# Binder edits against profilin-3-like

The target was profilin-3-like, from Pleuronectoidei.

Target sequence: MSWDGYISNLMAPTASGKIVTSEAAICGIECLSVWAATQGYRSISTDEIRTLVGPRNNFSSCGPKVAGIKTMLLVDKMDDETAYSLNLKTVTDTDGQRYNLCVGKSLKALLVLKGVVGDVGGDLSAKMFTMVDYLKKNNM

Starting design, a 94-residue minibinder: GETATEILKKLLKNGDDKKFIIFLMLASQLDEIEEEFEKAGKKDKKKIKKKAKELYKEFLVSVKWAKKKGLASDELVKEAKKLFKEAYKEIMNN

The two are predicted to dock like this:
């Protein structure tokens, strides 16, 4: 699957050498299915993809689920050409941790990133912008 | 001449796209920076040199990671390093 190379790119460190992404998925917008993902994100469901590609006006009161985990909206700039990023935060898990998520979409693909522990939302958004911009310029 | 993207695509083996995607995305960004640099006036060149420096840092980090993860052959790494270093020097020296 040619999309596996894009997953590898999303998992790569930042320019400073910092690993910031713990899970990544690339999903088809039309087929509503996962095309490539890291192990933990293979479980992203059709319903979850449909929610993320559809209207987002209710996310501030009822955040979407991603791989079964409820999230809260932080910032929605998914349609903003300077950002291409929907920033979410997971609810607190059983270890007391919350994770930054970043969601974006290109012409054909929905991309979902889960951060490592810590404040990495900005790093995820930078990766998302670079990837979505590249995919859009290549009609993908 | 040939863009960095075109050169790297010629080095790709059929059916092994996974190993080269990291460098193709970086090469696309390099090609954009080089085009912007050619069109730029004196004032804009300083900003573009900053972009080139940041991209070159990202490239070096990506090479180290790709080698560690077995995502790139030594031959691909050698050719990619040559391309990025030459382009970086050309931008920084002009």
């Amino acid at each position: 699957m040619s999309w596996d190379g894009y997953i590898s790119n999303l998992m790569a460190p930042t320019a400073s050498g910092k690993i910031v992404t713990s899970e990544a998925a690339i999903c088809g917008i039309e087929c509503l299915s996962v095309w490539a993902a890291t192990q933990g994100y293979r479980s992203i469901s059709t319903d979850e993809i449909r929610t993320l590609v559809g209207p987002r006006n209710n996310f501030s009161s009822c955040g979407p689920k991603v791989a079964g985990i409820k999230t809260m909206l932080l910032v929605d700039k998914m349609d903003d050409e300077t950002a291409y990023s929907l920033n979410l935060k997971t609810v607190t898990d059983t270890d007391g941790q919350r994770y930054n998520l970043c969601v974006g979409k290109s012409l054909k693909a929905l991309l979902v990133l889960k951060g490592v522990v810590g404040d990495v939302g900005g790093d995820l958004s930078a990766k998302m912008f670079t990837m979505v911009d590249y995919l859009k310029k290549n009609n993908m | 001449g040939e863009t960095a993207t075109e050169i790297l695509k010629k080095l790709l083996k059929n059916g092994d796209d996974k190993k080269f995607i990291i460098f193709l995305m970086l090469a696309s960004q390099l090609d954009e920076i080089e085009e912007e640099f050619e069109k730029a006036g004196k004032k804009d060149k300083k900003k573009i040199k900053k972009k080139a420096k940041e991209l070159y840092k990202e490239f070096l980090v990506s090479v180290k990671w790709a080698k560690k993860k077995g995502l790139a052959s030594d031959e691909l790494v050698k050719e990619a390093k040559k391309l990025f270093k030459e382009a970086y020097k050309e931008i920084m020296n002009n």

All structures and changes in binding described here were predicted by a computational model, and none was measured.

## V61→F

Predicted affinity fell with V61→F. In the starting design, V61 on the binder's third helix lay against P13, A15 and G17, all in one loop of the target. With phenylalanine there, the model could not place the binder with confidence, so no new contacts could be read. Proline, alanine and glycine offer a shallow surface close to the backbone, which probably accommodated a compact valine more easily than a projecting aromatic ring. The starting design remained the working design.

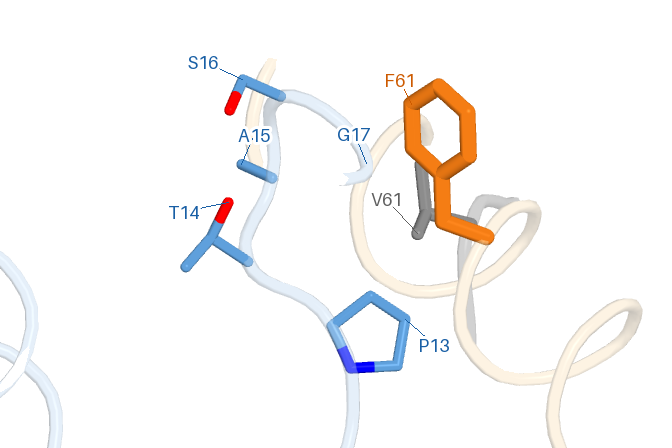
V61→F beside target residues P13 to G17, with the old side chain in gray, the new one in orange and the target's residues in blue. Here and below, any dashes link polar atoms that lie close in one sampled model; some don't hold up in repeat predictions, and the text doesn't count them.

## E58→Q

The edit E58→Q brought a large increase in predicted affinity. E58, about a turn from V61 on the third helix, had simply rested against the target's A15. Glutamine kept that contact and added hydrogen bonds to the backbone of target residues P13 and A15.

The two side chains are nearly the same size and shape, but their tips differ. A glutamate carboxylate can ordinarily only accept hydrogen bonds, and it is costly to strip of water. The neutral amide of glutamine can donate as well as accept, which likely made it the better partner for the exposed backbone of a loop. Q58 became part of the working design.

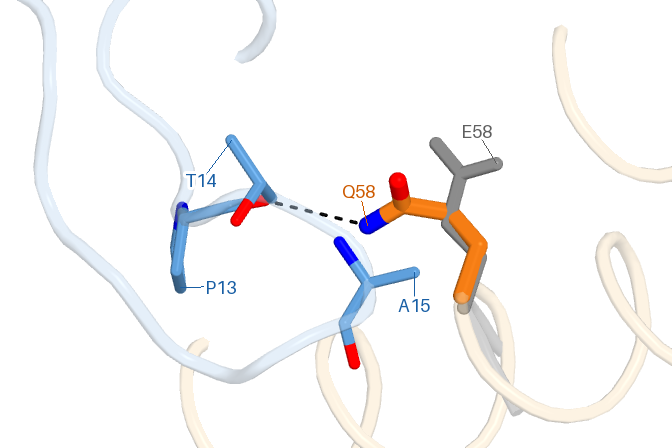
E58→Q with target residues P13, T14 and A15.

## W65→L

W65→L was predicted to destabilize the complex severely. The tryptophan, farther along the binder's third helix, had covered the target's M11, A12 and P13, where a helix gives way to the loop. The leucine variant yielded no reliable binding pose. Leucine is also hydrophobic, but it lacks the broad, flat face that lets an indole lie across a methionine and a proline at once, and that reach was probably what mattered. W65 was retained.

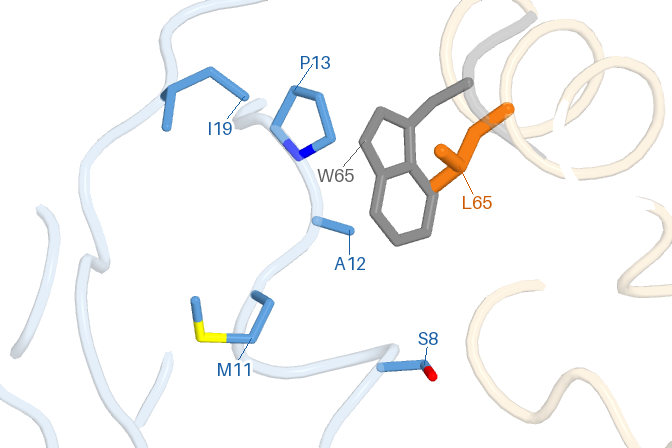
W65→L with target residues S8, M11, A12, P13 and I19.

## M25→Y

With M25→Y, the variant came out far behind in the prediction. M25 projected from the binder's second helix toward two target helices, touching Y6 and N9 on one and T130, M131 and Y134 on the other. Once tyrosine replaced it, the arrangement of the complex became uncertain. A rigid ring tipped with a hydroxyl may have been too bulky for a recess that a slender aliphatic chain could occupy. The edit was dropped.

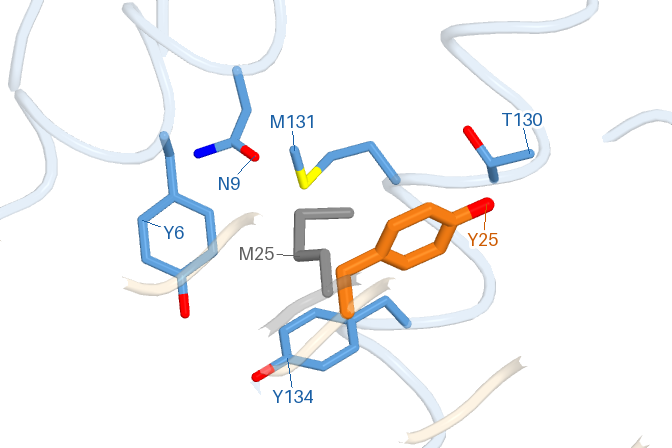
M25→Y among target residues Y6, N9, T130, M131 and Y134.

## K57→S

Replacing the binder's K57 with serine was computed to be unfavorable. The lysine, next to Q58 on the third helix, only grazed the target's A15, and serine did the same, so the contacts did not account for the loss. Serine favors helices less than lysine does and also removes a positive charge, either of which could have contributed. The working design kept K57.

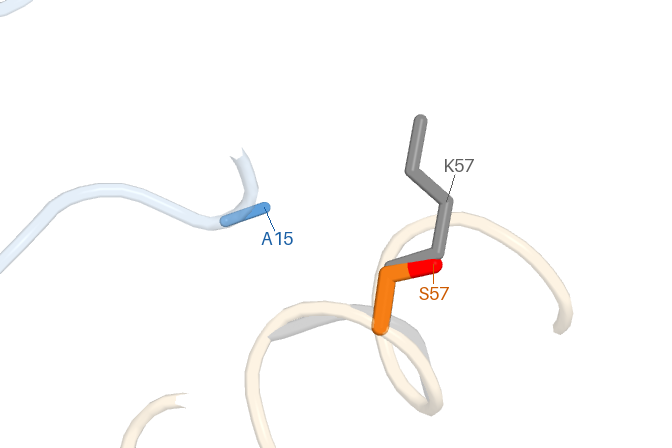
K57→S near target residue A15.

## I22→G

Predicted affinity decreased after I22→G. On the binder's second helix, I22 had leaned against the target's N9, whereas glycine scarcely reached it. The binder's M25 also lost its contact with N9. Removing the side chain thus left that target residue less covered, and the flexibility of glycine may have loosened the helix as well. The edit was not kept.

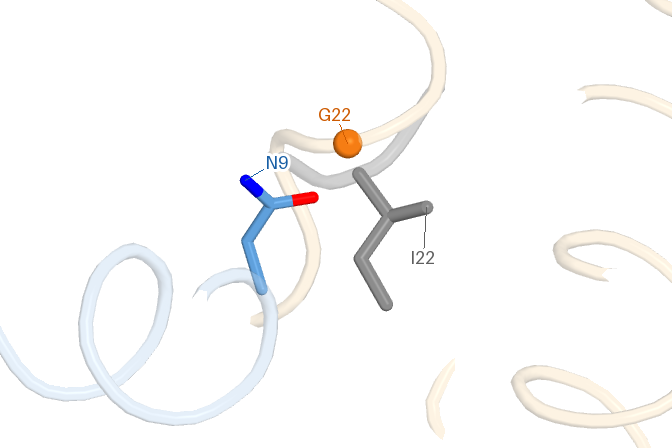
I22→G beside target residue N9.

## M25→F

M25→F caused a steep fall in predicted affinity. In place of the methionine's contacts with target residues Y6, N9, T130, M131 and Y134, phenylalanine gave no dependable model of the complex. Since phenylalanine is tyrosine without the hydroxyl, that polar group alone could not explain the earlier result. The shared aromatic ring was the more likely obstacle, and methionine stayed in the working design.

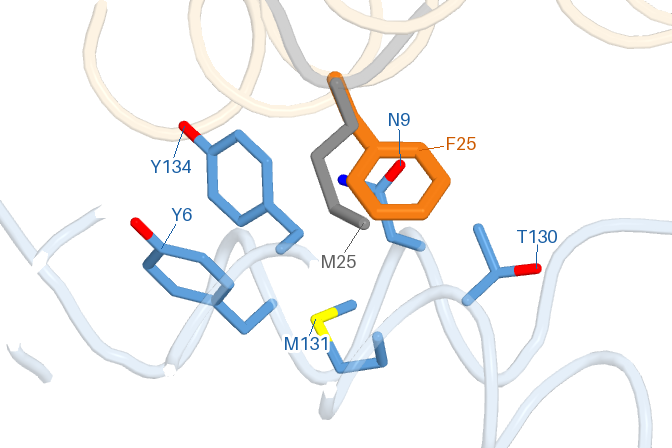
M25→F among target residues Y6, N9, T130, M131 and Y134.

## K57→F

The edit K57→F was computed to be strongly unfavorable. Despite its large hydrophobic surface, phenylalanine made no more than the glancing contact with target A15 that lysine had made, while the binder's V61 lost its hold on A15. The ring therefore gained nothing at the interface and may have disturbed how the helix met the loop. Both replacements at position 57 had removed a charged, helix-friendly residue, although the contacts did not establish that as the cause. Lysine was again retained.

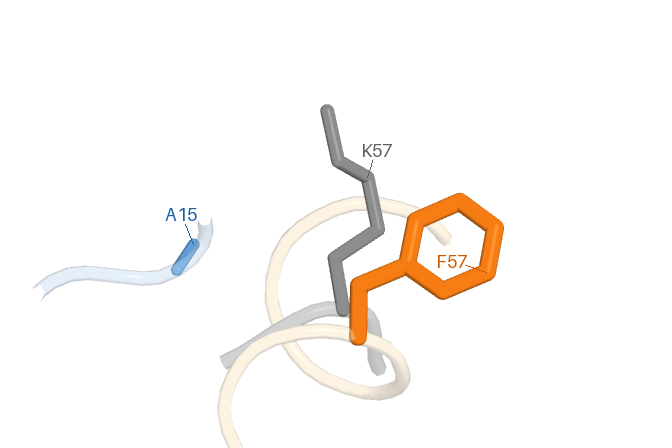
K57→F near target residue A15.

## K18→N

Predicted affinity rose with K18→N. The lysine, early in the binder's second helix, had lain against the target's D4 without forming a salt bridge. Asparagine instead contacted S2, nearer the target's N-terminus. A short, neutral polar side chain may have fitted this edge more comfortably than a long, charged one that was not paired with the nearby acid. No new hydrogen bond appeared to settle the explanation. N18 joined Q58 in the working design.

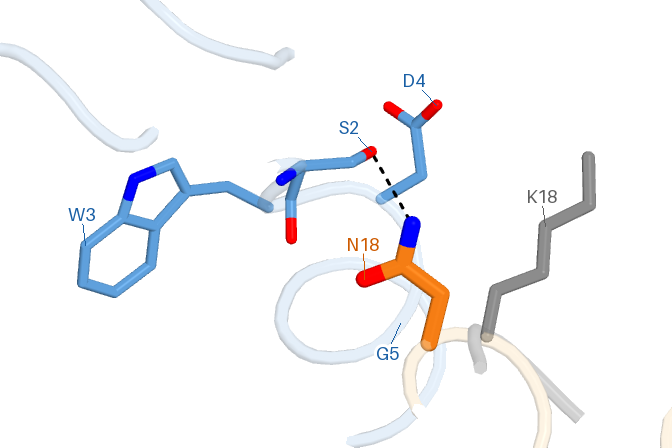
K18→N with target residues S2, W3, D4 and G5.

## W65→Q

W65→Q left the variant well behind the working design in the prediction, by a large margin. The binder's tryptophan by then touched target S8 as well as M11, A12 and P13; with glutamine, the model found no pose it could trust. The amide that had suited position 58 was evidently no substitute here, presumably because this largely nonpolar patch called for a wide ring. The edit was discarded.

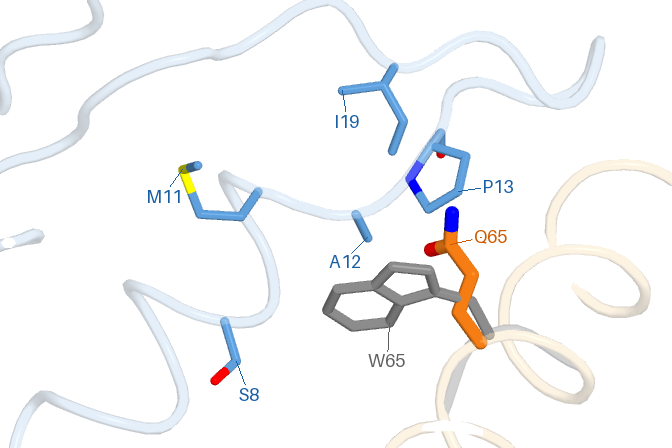
W65→Q, with the variant laid onto the earlier design's pose, beside target residues S8, M11, A12, P13 and I19.

## E32→D + S62→Y + L76→I

Together, E32→D + S62→Y + L76→I were predicted to destabilize the complex greatly. On the binder's second helix, D32 preserved both the salt bridge that E32 had made with target K137 and the approach to the like-charged D133. On the third helix, S62 had made no lasting contact, whereas tyrosine reached the target's A12 and P13. Position 76, on the fourth helix, had no steady contact before or after. The binder's V61 lost its contact with target G17.

The added tyrosine may have crowded a loop already covered by V61 and W65, or isoleucine may have altered the binder's own packing. The loss could not be assigned to any one edit, and none was carried forward.

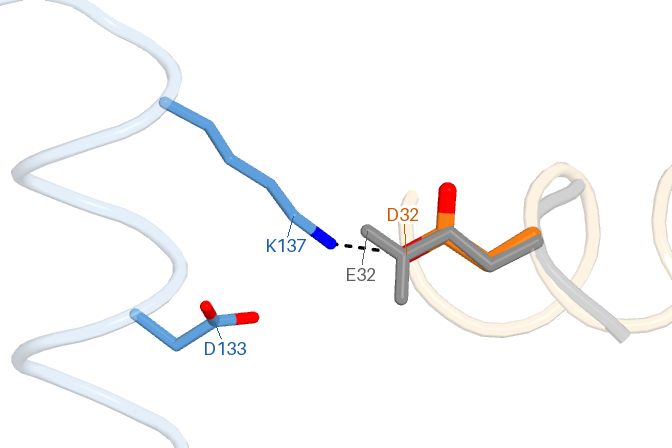
E32→D with target residues D133 and K137.

## S28→D + E32→N + Q58→E

Predicted affinity dropped sharply for S28→D + E32→N + Q58→E. D28, on the binder's second helix, lay against the target's Y134 as serine had, but brought a charge to that aromatic surface. N32 removed the like-charge approach to target D133 at the price of the salt bridge with K137, which it only brushed. E58 still touched target A15 but gave up the backbone hydrogen bonds to P13 and A15, and the binder's K57 and V61 both lost contact with A15.

The earlier single edit at position 58 suggested that returning to glutamate explained at least part of the decline. The shares of the other two edits remained unknown, and the working design was unchanged.

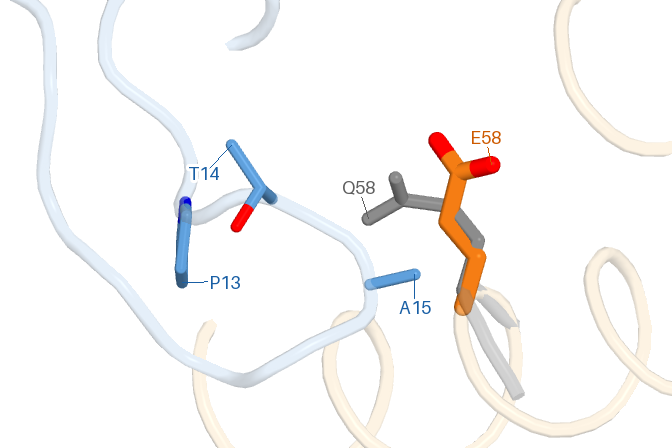
Q58→E with target residues P13, T14 and A15.

## W65→L in the N18 background

Made in the design that now carried N18, W65→L again produced a large decrease in predicted affinity. Tryptophan had spanned target residues S8, M11, A12 and P13, and leucine once more left the binder's placement unresolved. The predicted gain at position 18 had evidently not eased the dependence on the indole, so W65 stayed.

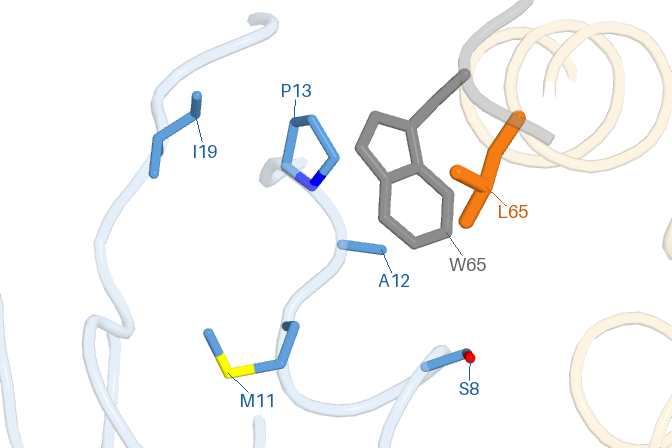
W65→L beside target residues S8, M11, A12, P13 and I19.

## A27→M

A27→M was computed to be highly unfavorable. Neither alanine nor methionine at this position of the binder's second helix made a stable contact with the target, so the interface offered no direct explanation. One possibility was that the longer side chain strained the binder's own packing and displaced the helix carrying I21, M25 and S28. Alanine was kept.

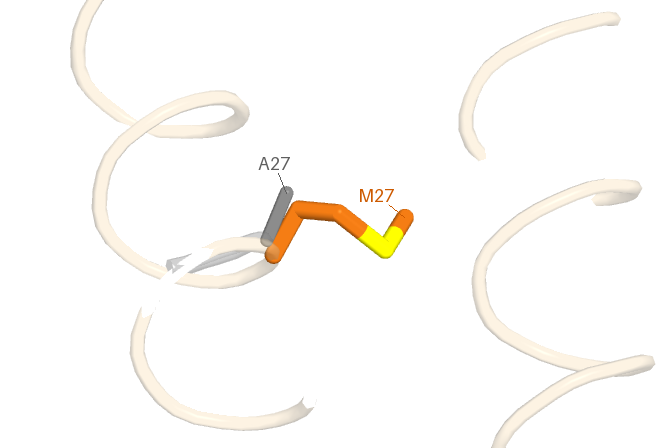
A27→M, with no target residue close enough to be drawn.

## I21→G

The I21→G variant came out behind in the prediction. From the binder's second helix, I21 had bridged the target's G5 and Y6 on one helix and Y134 on another. Glycine made only faint contact with target M1 and G5. Elsewhere, the binder's L24 picked up a contact with M1, while N18 parted from S2 and V61 from G17. The new contact apparently did not compensate for losing a branched hydrophobic group against two tyrosines, and I21 was retained.

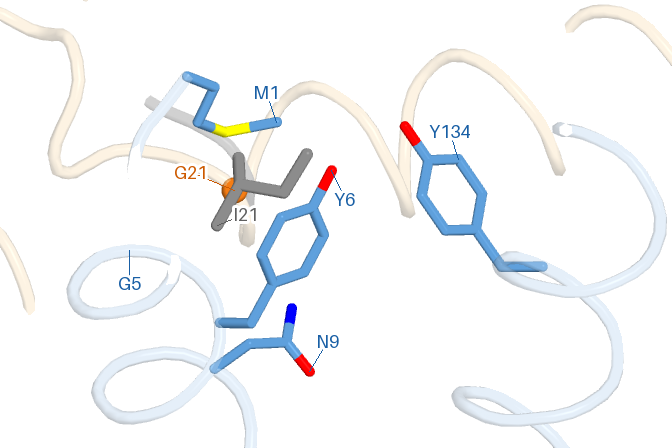
I21→G with target residues M1, G5, Y6, N9 and Y134.

## Q58→T

Q58→T lowered predicted affinity. Threonine hardly touched the target's A15 and made none of glutamine's hydrogen bonds to the backbone of P13 and A15. The binder's V61 also lost contact with target G17. A threonine hydroxyl can donate a hydrogen bond, but it sits close to the helix and probably could not span the gap. Alongside the glutamate results, this suggested that the position needed both reach and a donor group. Q58 remained.

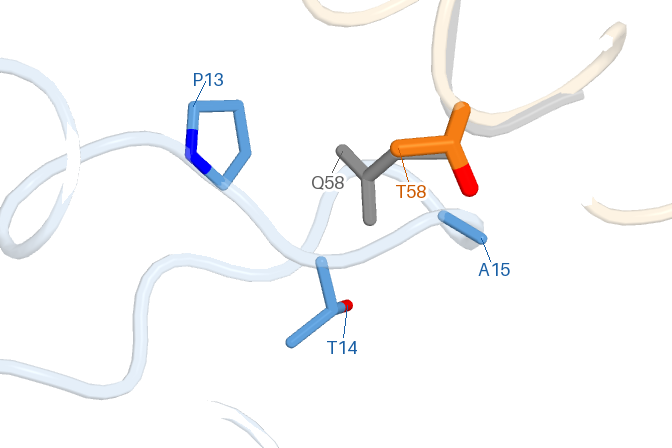
Q58→T with target residues P13, T14 and A15.

## M25→I + E32→D + K53→R

The combination M25→I + E32→D + K53→R was predicted to stabilize the complex. In the working design, M25 had contacted target T130, M131 and Y134. Isoleucine kept M131 and Y134 and reached N9, while the binder's Q29 took over the contact with T130. D32 maintained the salt bridge to target K137 and stayed near D133. Position 53 on the third helix had no persistent target contact as lysine or arginine, and the binder's K57 lost its contact with A15.

A compact aliphatic side chain was thus accommodated at position 25, where aromatic rings had fared badly. No variant isolated any of these edits, however, and E32→D had also appeared in an unfavorable combination, so the gain belonged to the set. All three entered the working design.

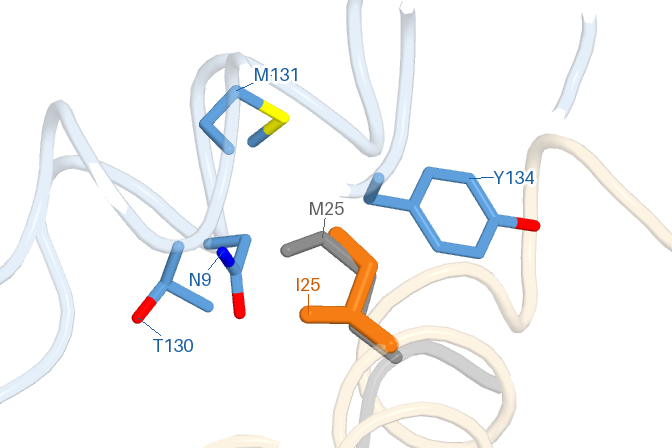
M25→I among target residues N9, T130, M131 and Y134.

## G1→S

Predicted affinity increased with G1→S. The binder's first residue, in a loop, made no steady contact with the target as either glycine or serine. Elsewhere, the binder's I22 gained a contact with target S8, and V61 lost one with G17. These shifts did not clearly explain the improvement, and any effect of the serine was presumably indirect. The edit was kept.

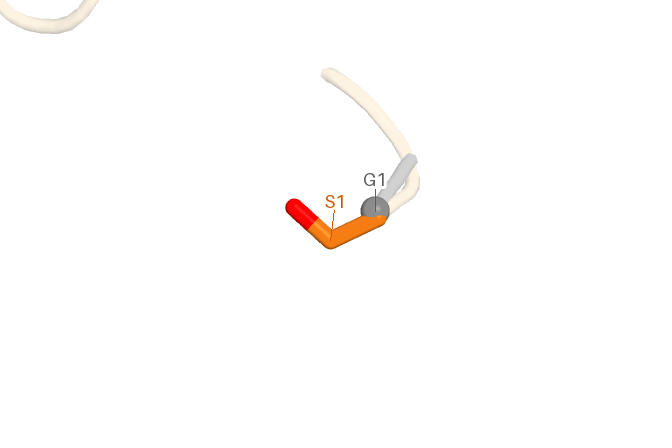
G1→S, with no target residue near enough to be drawn.

## The final design

The best design overall carried G1→S + K18→N + M25→I + E32→D + K53→R + E58→Q. Its predicted affinity was far higher than that of the starting design, and its interface was modelled with confidence.

Final sequence: SETATEILKKLLKNGDDNKFIIFLILASQLDDIEEEFEKAGKKDKKKIKKKARELYKQFLVSVKWAKKKGLASDELVKEAKKLFKEAYKEIMNN

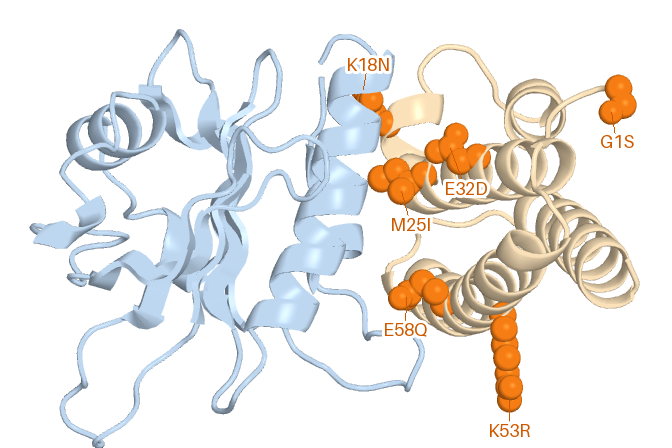
The whole final complex, with the target in pale blue, the binder in pale orange and the side chains that differ from the start as orange spheres.

## What the predictions favored against this target

Two binder helices carried the interface. On the third helix, the predictions favored a long, neutral hydrogen-bond donor at position 58, where glutamine bonded to the backbone of target P13 and A15. They also favored a compact hydrophobic residue at 61, against P13 and A15, and tryptophan at 65. In the final model, W65 covered target M11, A12, P13 and I19 and made a hydrogen bond to the backbone of S8. Lysine was preferred at 57, beside target A15, for reasons the contacts left open.

On the second helix, the favored pattern was aliphatic side chains flanked by polar ones. I21 met target G5, Y6 and Y134, I22 met S8 and N9, and position 25 accepted methionine or isoleucine against M131 and Y134. At one end, the short, neutral N18 finally lay against target M1 and Y6. Toward the other, S28 touched Y134, Q29 touched T130, and an acid at 32 paired with K137, although these last three positions were never tested alone.

The predictions argued against aromatic rings at binder positions 25, 57 and 61, glycine at 21 or 22, serine at 57, glutamate or threonine at 58, and leucine or glutamine in place of W65. They also disfavored enlarging A27 to methionine, even though that position had no steady contact with the target.